# Designing a minibinder against a Hyphomicrobiales L,D-transpeptidase family protein

The most distinctive residue of this site is the aspartate that ends the target chain, placing negative charge just beyond an exposed strand. The target is an L,D-transpeptidase family protein from Hyphomicrobiales, possibly a single domain of it. All structures and binding effects described here were computed, not measured.

Target sequence: MPVALGPTGIRRAKREGDGATPAGLWHLERLLWRTDHGRRPVTGLPAQRIRPDDGWCDDPADRCYNRPVRLPYAASHEEMWRGDGLYDLVVVLDHNSRPRKAKGGSAVFLHLARPGFKPTAGCIAFRPRDLRRLLKDMKAGTPLKVD

Starting binder, 94 residues: DDDDYPLPPIEFMYISRDRLILGYEFATEAEADRGARAERRYARRRGLGFAEVELRIGGRIHVAFAYRDRRRDADDPRAVRRDRRVARRLARLR

Predicted starting complex, target first:
Amino acid sequence: MPVALGPTGIRRAKREGDGATPAGLWHLERLLWRTDHGRRPVTGLPAQRIRPDDGWCDDPADRCYNRPVRLPYAASHEEMWRGDGLYDLVVVLDHNSRPRKAKGGSAVFLHLARPGFKPTAGCIAFRPRDLRRLLKDMKAGTPLKVD
Amino acid sequence: DDDDYPLPPIEFMYISRDRLILGYEFATEAEADRGARAERRYARRRGLGFAEVELRIGGRIHVAFAYRDRRRDADDPRAVRRDRRVARRLARLR
């Protein structure tokens, strides 16, 4: 099962923008998914639809750092409603969420890979078929060790 | 249908550069045997490249391994032994 990781590999001391996938013990929280791009996935994770105005704040100085925000938003953020299909399925992890560390990294998800498995910015990306299979067995709190 | 045999939720996941490890804990050894057979059938029918190596821990924990480079890693006995040790450690830490 091929996966795509961050271009600088796996790091224990991830920082915002370093291109690393964070080493450590994380837990799956929930699924965000595009209701307009396919059927509801079979999963034990709580699932929420992605809306066109969903963002994810990645500004380390902002009070919503590493949290969902509604667009338009003044601080730096990702747009979750992507046109390229990479966020058709997004599994949210507890990485840098409680507690948050400034510049400790943000928006580290499981999501979909392009053909050819181009490197992510630090996320873990799977083929659509593989992630849909894994989702069937996932629940909130499922531990994920990255090493 | 055989495809519909319910697996328990994943008990632990492990990801490294070269491999994915999935652990499942069943209520009984008999359920673990049935679940492992069902997963192998599902993977075969779908042509999925996971569960290339398997391990049973304590009769009730089924562990499946998926390798990025099957020929290099799954066919190397030293790599498989190392990965089995990792899985046993993860099973004890739960």

In the starting model, the binder's first strand paired with the target's last, with binder Met13 and Ile15 forming backbone hydrogen bonds along target Pro143, Lys145 and Asp147. Binder Leu22, Tyr24, Glu39 and Tyr42 met the target helix carrying Arg133, Leu134 and Asp137. Each trial changed the best design so far and was compared with it.

## 1. Positions 9, 12 and 90

As far as binding goes, changing proline 9 to glutamate, phenylalanine 12 to proline and leucine 90 to arginine was predicted to be highly detrimental. No reliable binding arrangement emerged. Binder Pro9 had rested on target Lys139, and binder Leu90 on target Lys145. Proline lacks a backbone NH and may have distorted the pairing strand, while arginine may have repelled that Lys145.

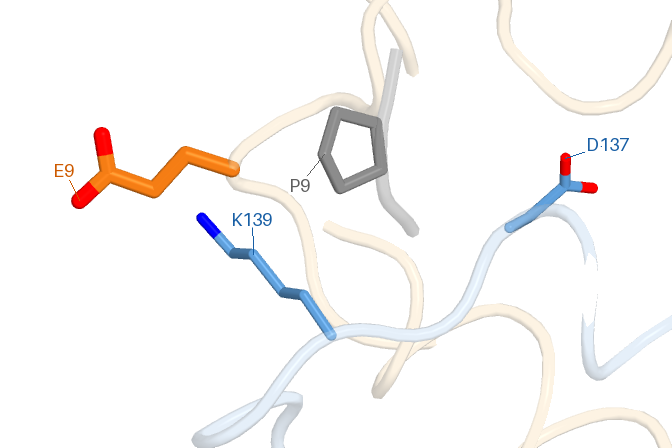
Proline 9 to glutamate, overlaid on the earlier pose near target Asp137 and Lys139, with the old side chain gray, the new one orange and target residues blue. Only one of the repeated predictions is pictured each time, with dashes for its possible hydrogen bonds; the text follows the consensus of the predictions, so the two can differ.

## 2. Positions 10, 16 and 22

Once isoleucine 10 to asparagine, serine 16 to glutamate and leucine 22 to tryptophan were introduced, the predicted interaction weakened sharply. The binder could not be placed with confidence. Its loop residue Ile10 had lain against target Asp137 and Thr142, and its Leu22 against target Leu134. Lost nonpolar surface or crowding by tryptophan could each have contributed.

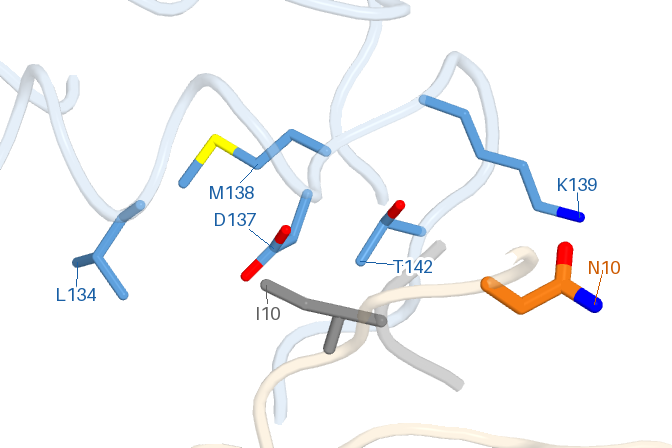
Isoleucine 10 to asparagine, overlaid on the earlier pose near target Asp137, Met138 and Thr142.

## 3. Positions 7, 12 and 13

The binder received leucine 7 to isoleucine, phenylalanine 12 to tryptophan and methionine 13 to glutamine. The computed outcome was a large decline. Positions 7 and 12 kept similar contacts, but binder Gln13 lost methionine's packing with target Met138, and the pose shifted. The backbone hydrogen bonds survived, suggesting that strand pairing also needed a hydrophobic side chain here.

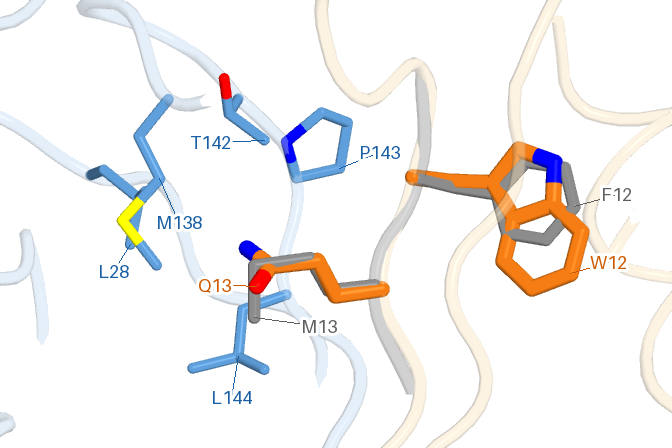
Methionine 13 to glutamine and phenylalanine 12 to tryptophan, with target Met138, Thr142, Pro143 and Leu144.

## 4. Position 14

As I read the prediction, tyrosine 14 to lysine was a gain for binding. This strand position still lay against target Lys145, while its hydrogen bond to target Asp147 became a salt bridge. Binder Tyr42 also gained a hydrogen bond to target Asp130. Charge pairing plausibly helped in this setting, and the change was carried forward.

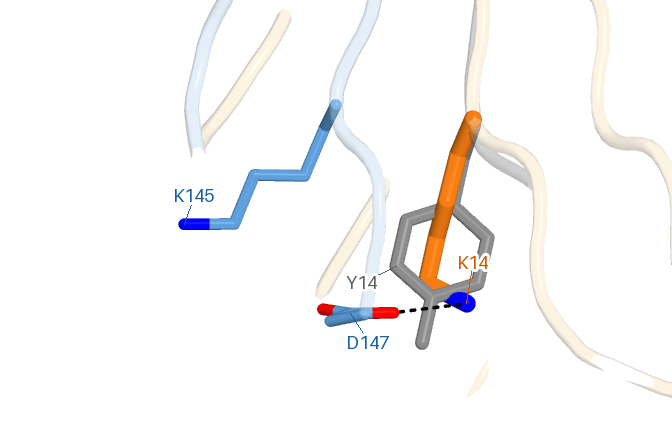
Tyrosine 14 to lysine, beside target Lys145 and Asp147.

## 5. Positions 14, 16 and 69

Where lysine 14 to tyrosine, serine 16 to aspartate and aspartate 69 to arginine were made, predicted affinity climbed. Binder Tyr14 recovered its hydrogen bond to target Asp147, which also gained packing from binder Asp16 and a salt bridge from binder Arg89. The binder's loop residue Arg69 hydrogen-bonded to the backbone of target Val3. These additions may have outweighed the lost lysine bridge. All three changes were kept.

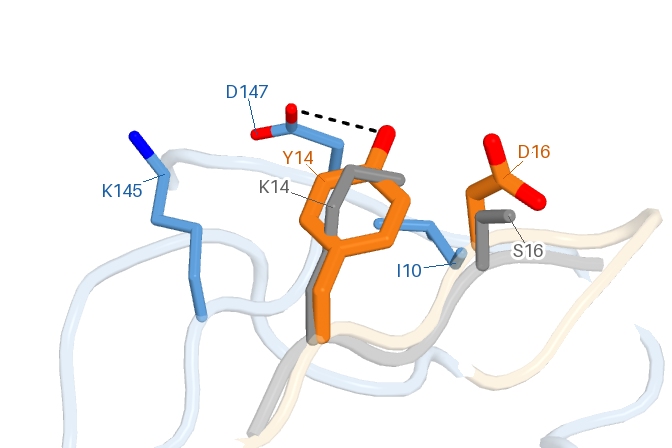
Lysine 14 to tyrosine and serine 16 to aspartate, with target Ile10, Lys145 and Asp147.

## 6. Positions 2, 16 and 46

Under aspartate 2 to asparagine, aspartate 16 to tyrosine and arginine 46 to glutamate, the modelled interaction was disfavoured. In the binder's first helix, Glu46 traded a salt bridge with target Asp130 for bridges with target Arg127 and Arg129. That looked attractive, but binder Arg89 lost its bridge to target Asp147, and binder Asp3 its hydrogen bond to target Arg133, possibly offsetting any benefit.

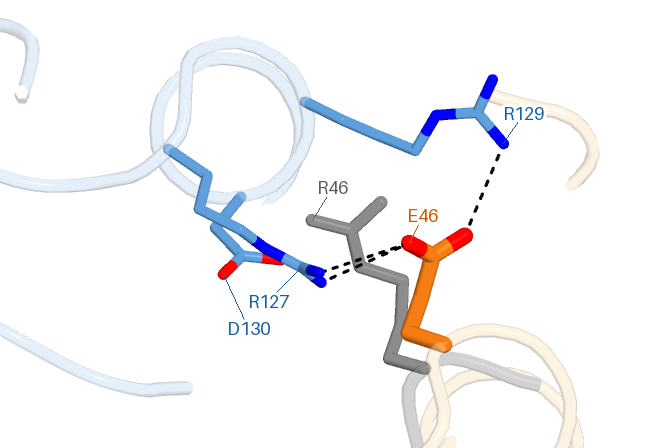
Arginine 46 to glutamate, among target Arg127, Arg129 and Asp130.

## 7. Position 42

For predicted binding, tyrosine 42 to methionine was roughly neutral. Methionine kept this helix position against target Arg133 but gave up contact with target Met1 and the hydrogen bond to target Asp130. The ring and hydroxyl therefore seemed dispensable. Tyrosine was retained.

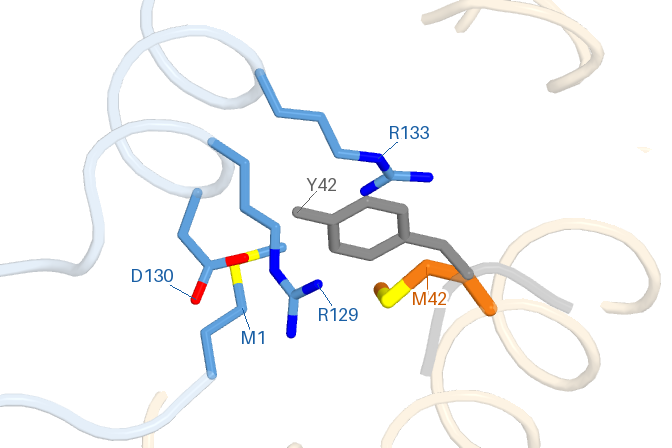
Tyrosine 42 to methionine, with target Met1, Asp130 and Arg133.

## 8. Positions 14, 39 and 42

With tyrosine 14 to arginine, glutamate 39 to alanine and tyrosine 42 to aspartate introduced, the computed interaction weakened greatly. Binder Arg14 formed a salt bridge with target Asp147. Alanine removed position 39's bridge to target Arg133, and binder Asp42 supplied one in place of tyrosine's packing. A short carboxylate may have been a poor substitute for that coverage.

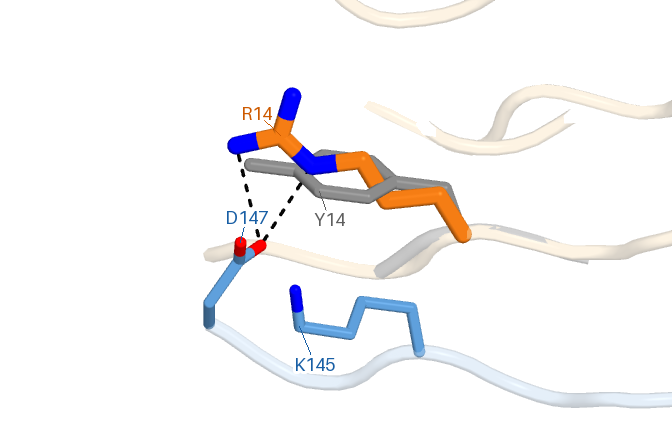
Tyrosine 14 to arginine, beside target Lys145 and Asp147.

## 9. Positions 22, 24 and 46

The changes were leucine 22 to methionine, tyrosine 24 to glutamate and arginine 46 to isoleucine. Predicted binding stayed about level, so none was kept. Binder Met22 only grazed target Leu134, binder Glu24 replaced a hydrogen bond to target Asp137 with nearby like charge, and binder Ile46 could not bridge to target Asp130. Relief of repulsion from target Arg127 and Arg129 may have compensated.

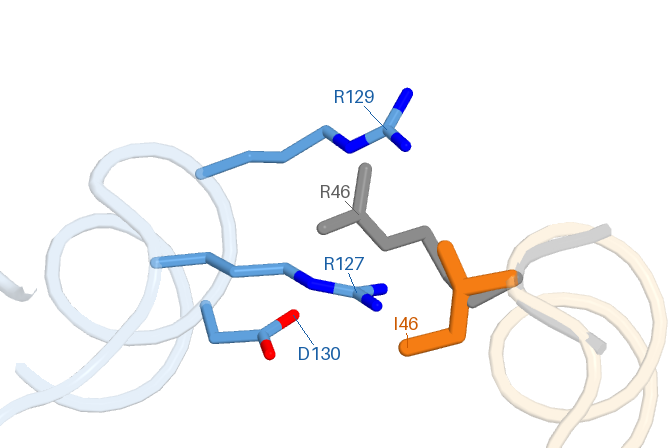
Arginine 46 to isoleucine, near target Arg127, Arg129 and Asp130.

## 10. Position 12

To my eye, phenylalanine 12 to alanine was a non-event for modelled binding. Alanine settled against target Pro143, which the ring had only brushed, so this strand position apparently needed little bulk. The change was not adopted.

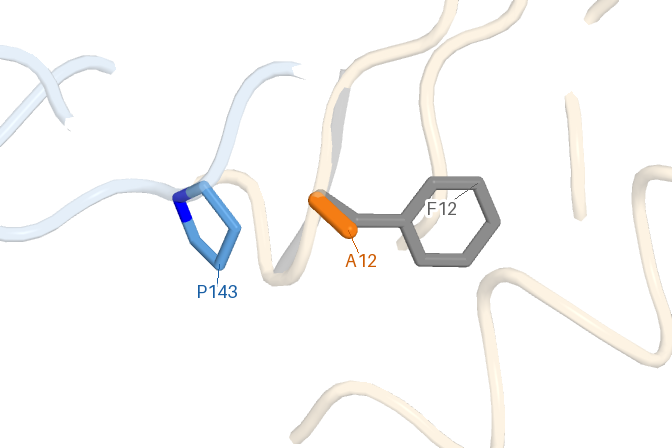
Phenylalanine 12 to alanine, beside target Pro143.

## 11. Positions 16, 20 and 69

Where aspartate 16 to lysine, leucine 20 to glutamine and arginine 69 to leucine were made, expected affinity was about preserved. Binder Lys16 touched target Asp147 without forming a salt bridge, and binder Gln20 added a hydrogen bond to the backbone of target Met1. Binder Leu69 exchanged the bond to target Val3 for packing against target Pro2. Gains and losses seemingly balanced, and nothing was carried forward.

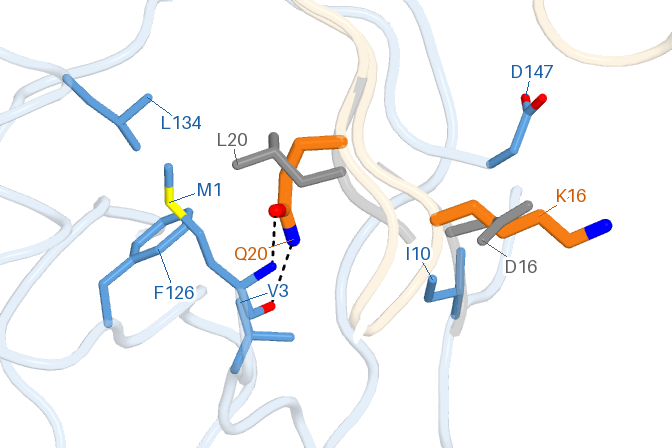
Leucine 20 to glutamine and aspartate 16 to lysine, with target Met1, Phe126 and Asp147.

## 12. Positions 7, 14 and 90

Under leucine 7 to glutamate, tyrosine 14 to isoleucine and leucine 90 to glutamate, predicted binding was disfavoured. Binder Glu90 formed a salt bridge with target Lys145, but binder Glu7 drew away from target Asp137. Binder Ile14, short and nonpolar, scarcely reached target Lys145 or Asp147, and the latter lost its bridge from binder Arg89. Poorer coverage of the target's end was a plausible cause.

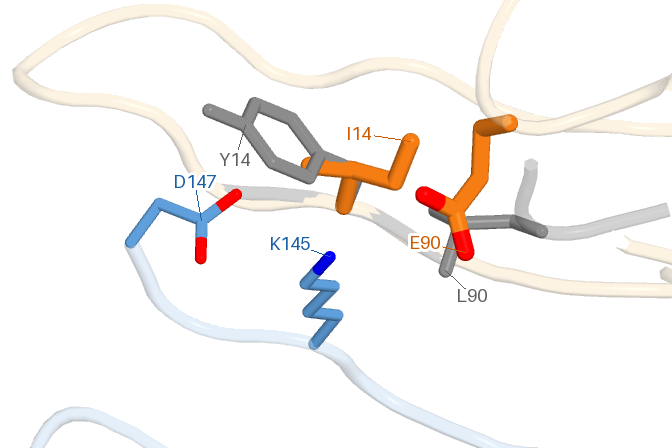
Tyrosine 14 to isoleucine and leucine 90 to glutamate, with target Lys145 and Asp147.

## 13. Positions 13, 14 and 94

In terms of computed binding, methionine 13 to tryptophan, tyrosine 14 to glutamine and arginine 94 to tyrosine were severely detrimental. No dependable pose was found, even with the binder's charge near target Lys139 removed. A rigid indole may not have fitted where methionine lay among target Met138, Thr142 and Leu144, although that change was not isolated.

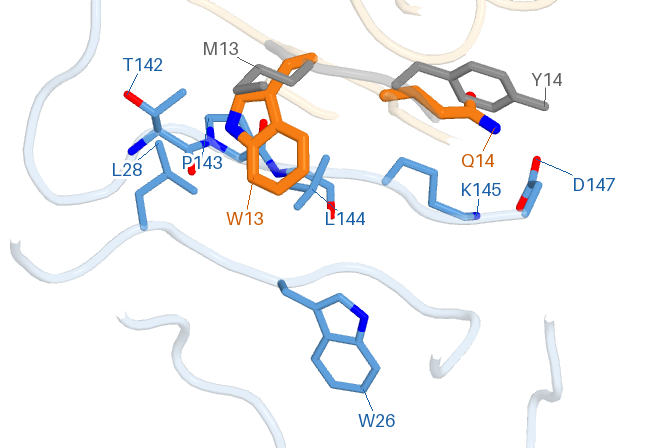
Methionine 13 to tryptophan and tyrosine 14 to glutamine, overlaid on the earlier pose near target Thr142, Leu144, Lys145 and Asp147.

## 14. Positions 17, 42 and 69

Once arginine 17 to aspartate, tyrosine 42 to glutamine and arginine 69 to isoleucine were introduced, the predicted interaction strengthened. Position 17 remained peripheral, and binder Gln42 kept the packing against target Arg133. Binder Ile69 and Ile15 now both lay against target Val3, while binder Arg68 gained a backbone hydrogen bond with target Met1. A closer fit around the start of the target chain may explain the gain. All three changes were carried forward.

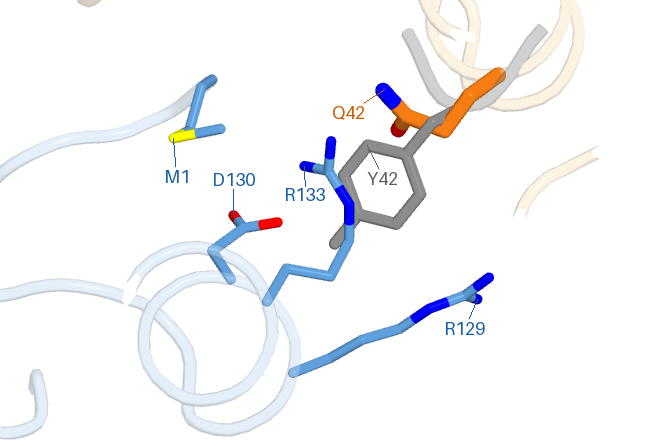
Tyrosine 42 to glutamine, with target Met1, Asp130 and Arg133.

## 15. Positions 20, 67 and 89

The binder took on leucine 20 to alanine, tyrosine 67 to phenylalanine and arginine 89 to lysine. The outcome for modelled binding was a decline. Binder Ala20 lost leucine's light contacts, binder Phe67 loosened from target Met1, and binder Lys89 did not maintain the salt bridge to target Asp147. Arginine's longer reach from the second helix may have mattered.

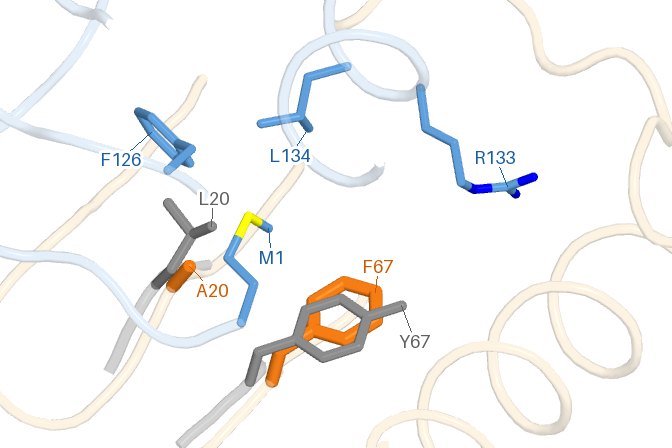
Tyrosine 67 to phenylalanine and leucine 20 to alanine, with target Met1, Phe126 and Leu134.

## 16. Positions 14, 46 and 48

The way I see it, tyrosine 14 to lysine, arginine 46 to lysine and leucine 48 to lysine were a large predicted loss. Binder Lys14 again bridged to target Asp147, but binder Lys46 lost the bridge to target Asp130 and sat near the like-charged target Arg129. Binder Lys48 abandoned target Met1. Since lysine 14 alone had helped in trial 4, its companions or the altered background were probably responsible.

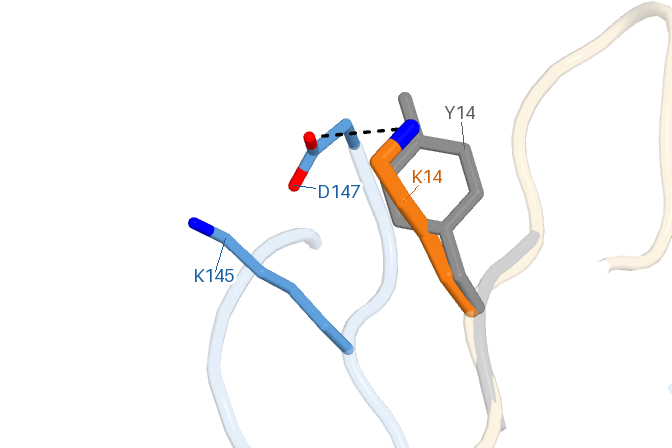
Tyrosine 14 to lysine, next to target Lys145 and Asp147.

## 17. Positions 11, 20 and 22

Where glutamate 11 to aspartate, leucine 20 to tyrosine and leucine 22 to arginine were made, computed affinity slipped. Position 11 stayed marginal. In the second strand, binder Tyr20 gained packing against target Val3 and Phe126, while binder Arg22 brought charge against the nonpolar target Leu134. That mismatch, or binder Arg68's lost bond to target Met1, may have cost more than the ring added.

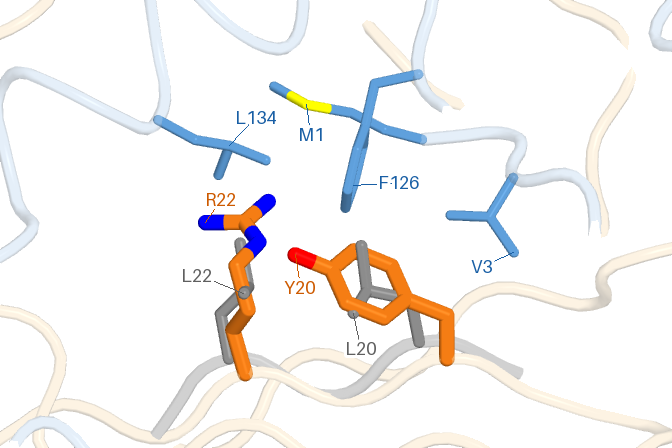
Leucine 20 to tyrosine and leucine 22 to arginine, with target Val3, Phe126 and Leu134.

## 18. Position 15

Under isoleucine 15 to valine, predicted binding was essentially unaffected. Valine exchanged packing against target Val3, Ile124 and Val146 for contact with target Leu5, and kept the backbone bonds to target Lys145 and Asp147. Either branched, strand-favouring side chain appeared adequate. Isoleucine was retained.

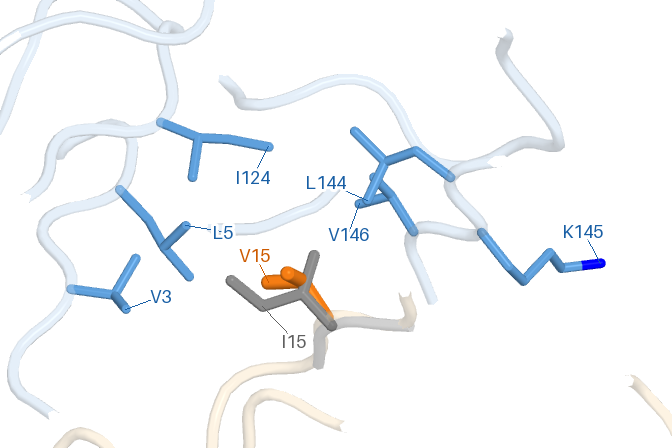
Isoleucine 15 to valine, with target Val3, Leu5, Ile124 and Val146.

## The best design and what the target wants

The best design came from trial 14. It differed from the start by serine 16 to aspartate, arginine 17 to aspartate, tyrosine 42 to glutamine and aspartate 69 to isoleucine. Its predicted binding was far better, with a confidently modelled interface.

Final binder: DDDDYPLPPIEFMYIDDDRLILGYEFATEAEADRGARAERRQARRRGLGFAEVELRIGGRIHVAFAYRIRRRDADDPRAVRRDRRVARRLARLR

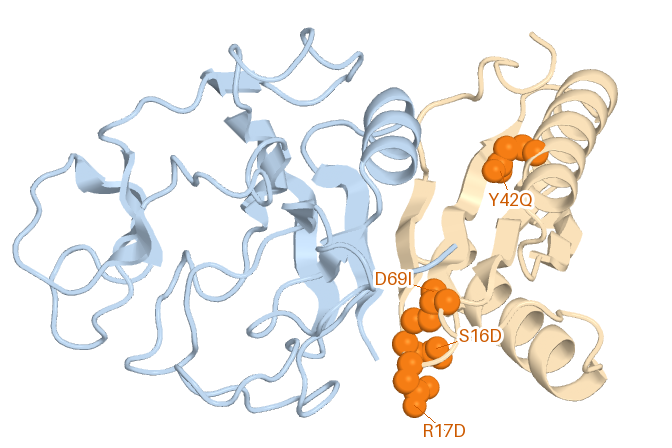
The whole final complex, with the target pale blue, the binder pale orange and side chains that differ from the start shown as orange spheres.

The predictions favoured a binder strand paired along target Pro143 to Asp147, with methionine at 13 and a branched hydrophobic residue at 15. Position 14 suited a long side chain able to bond with target Asp147, either tyrosine or, in one background, lysine. Binder Arg89 and Leu90 supported that end.

Along the target helix, the favoured design placed Ile10 by target Asp137, uncharged packing at 22 against target Leu134, and Glu39 and a long neutral residue at 42 against target Arg133. Binder Leu48, Tyr67 and Ile69 covered target Met1 and Val3.

The predictions argued against proline within the pairing strand, polar or oversized residues at 13, and charge at the nonpolar contacts of 22 and 48. These cautions rest on combined changes and remain inferences. Added salt bridges often failed to improve the modelled binding when packing was lost alongside them.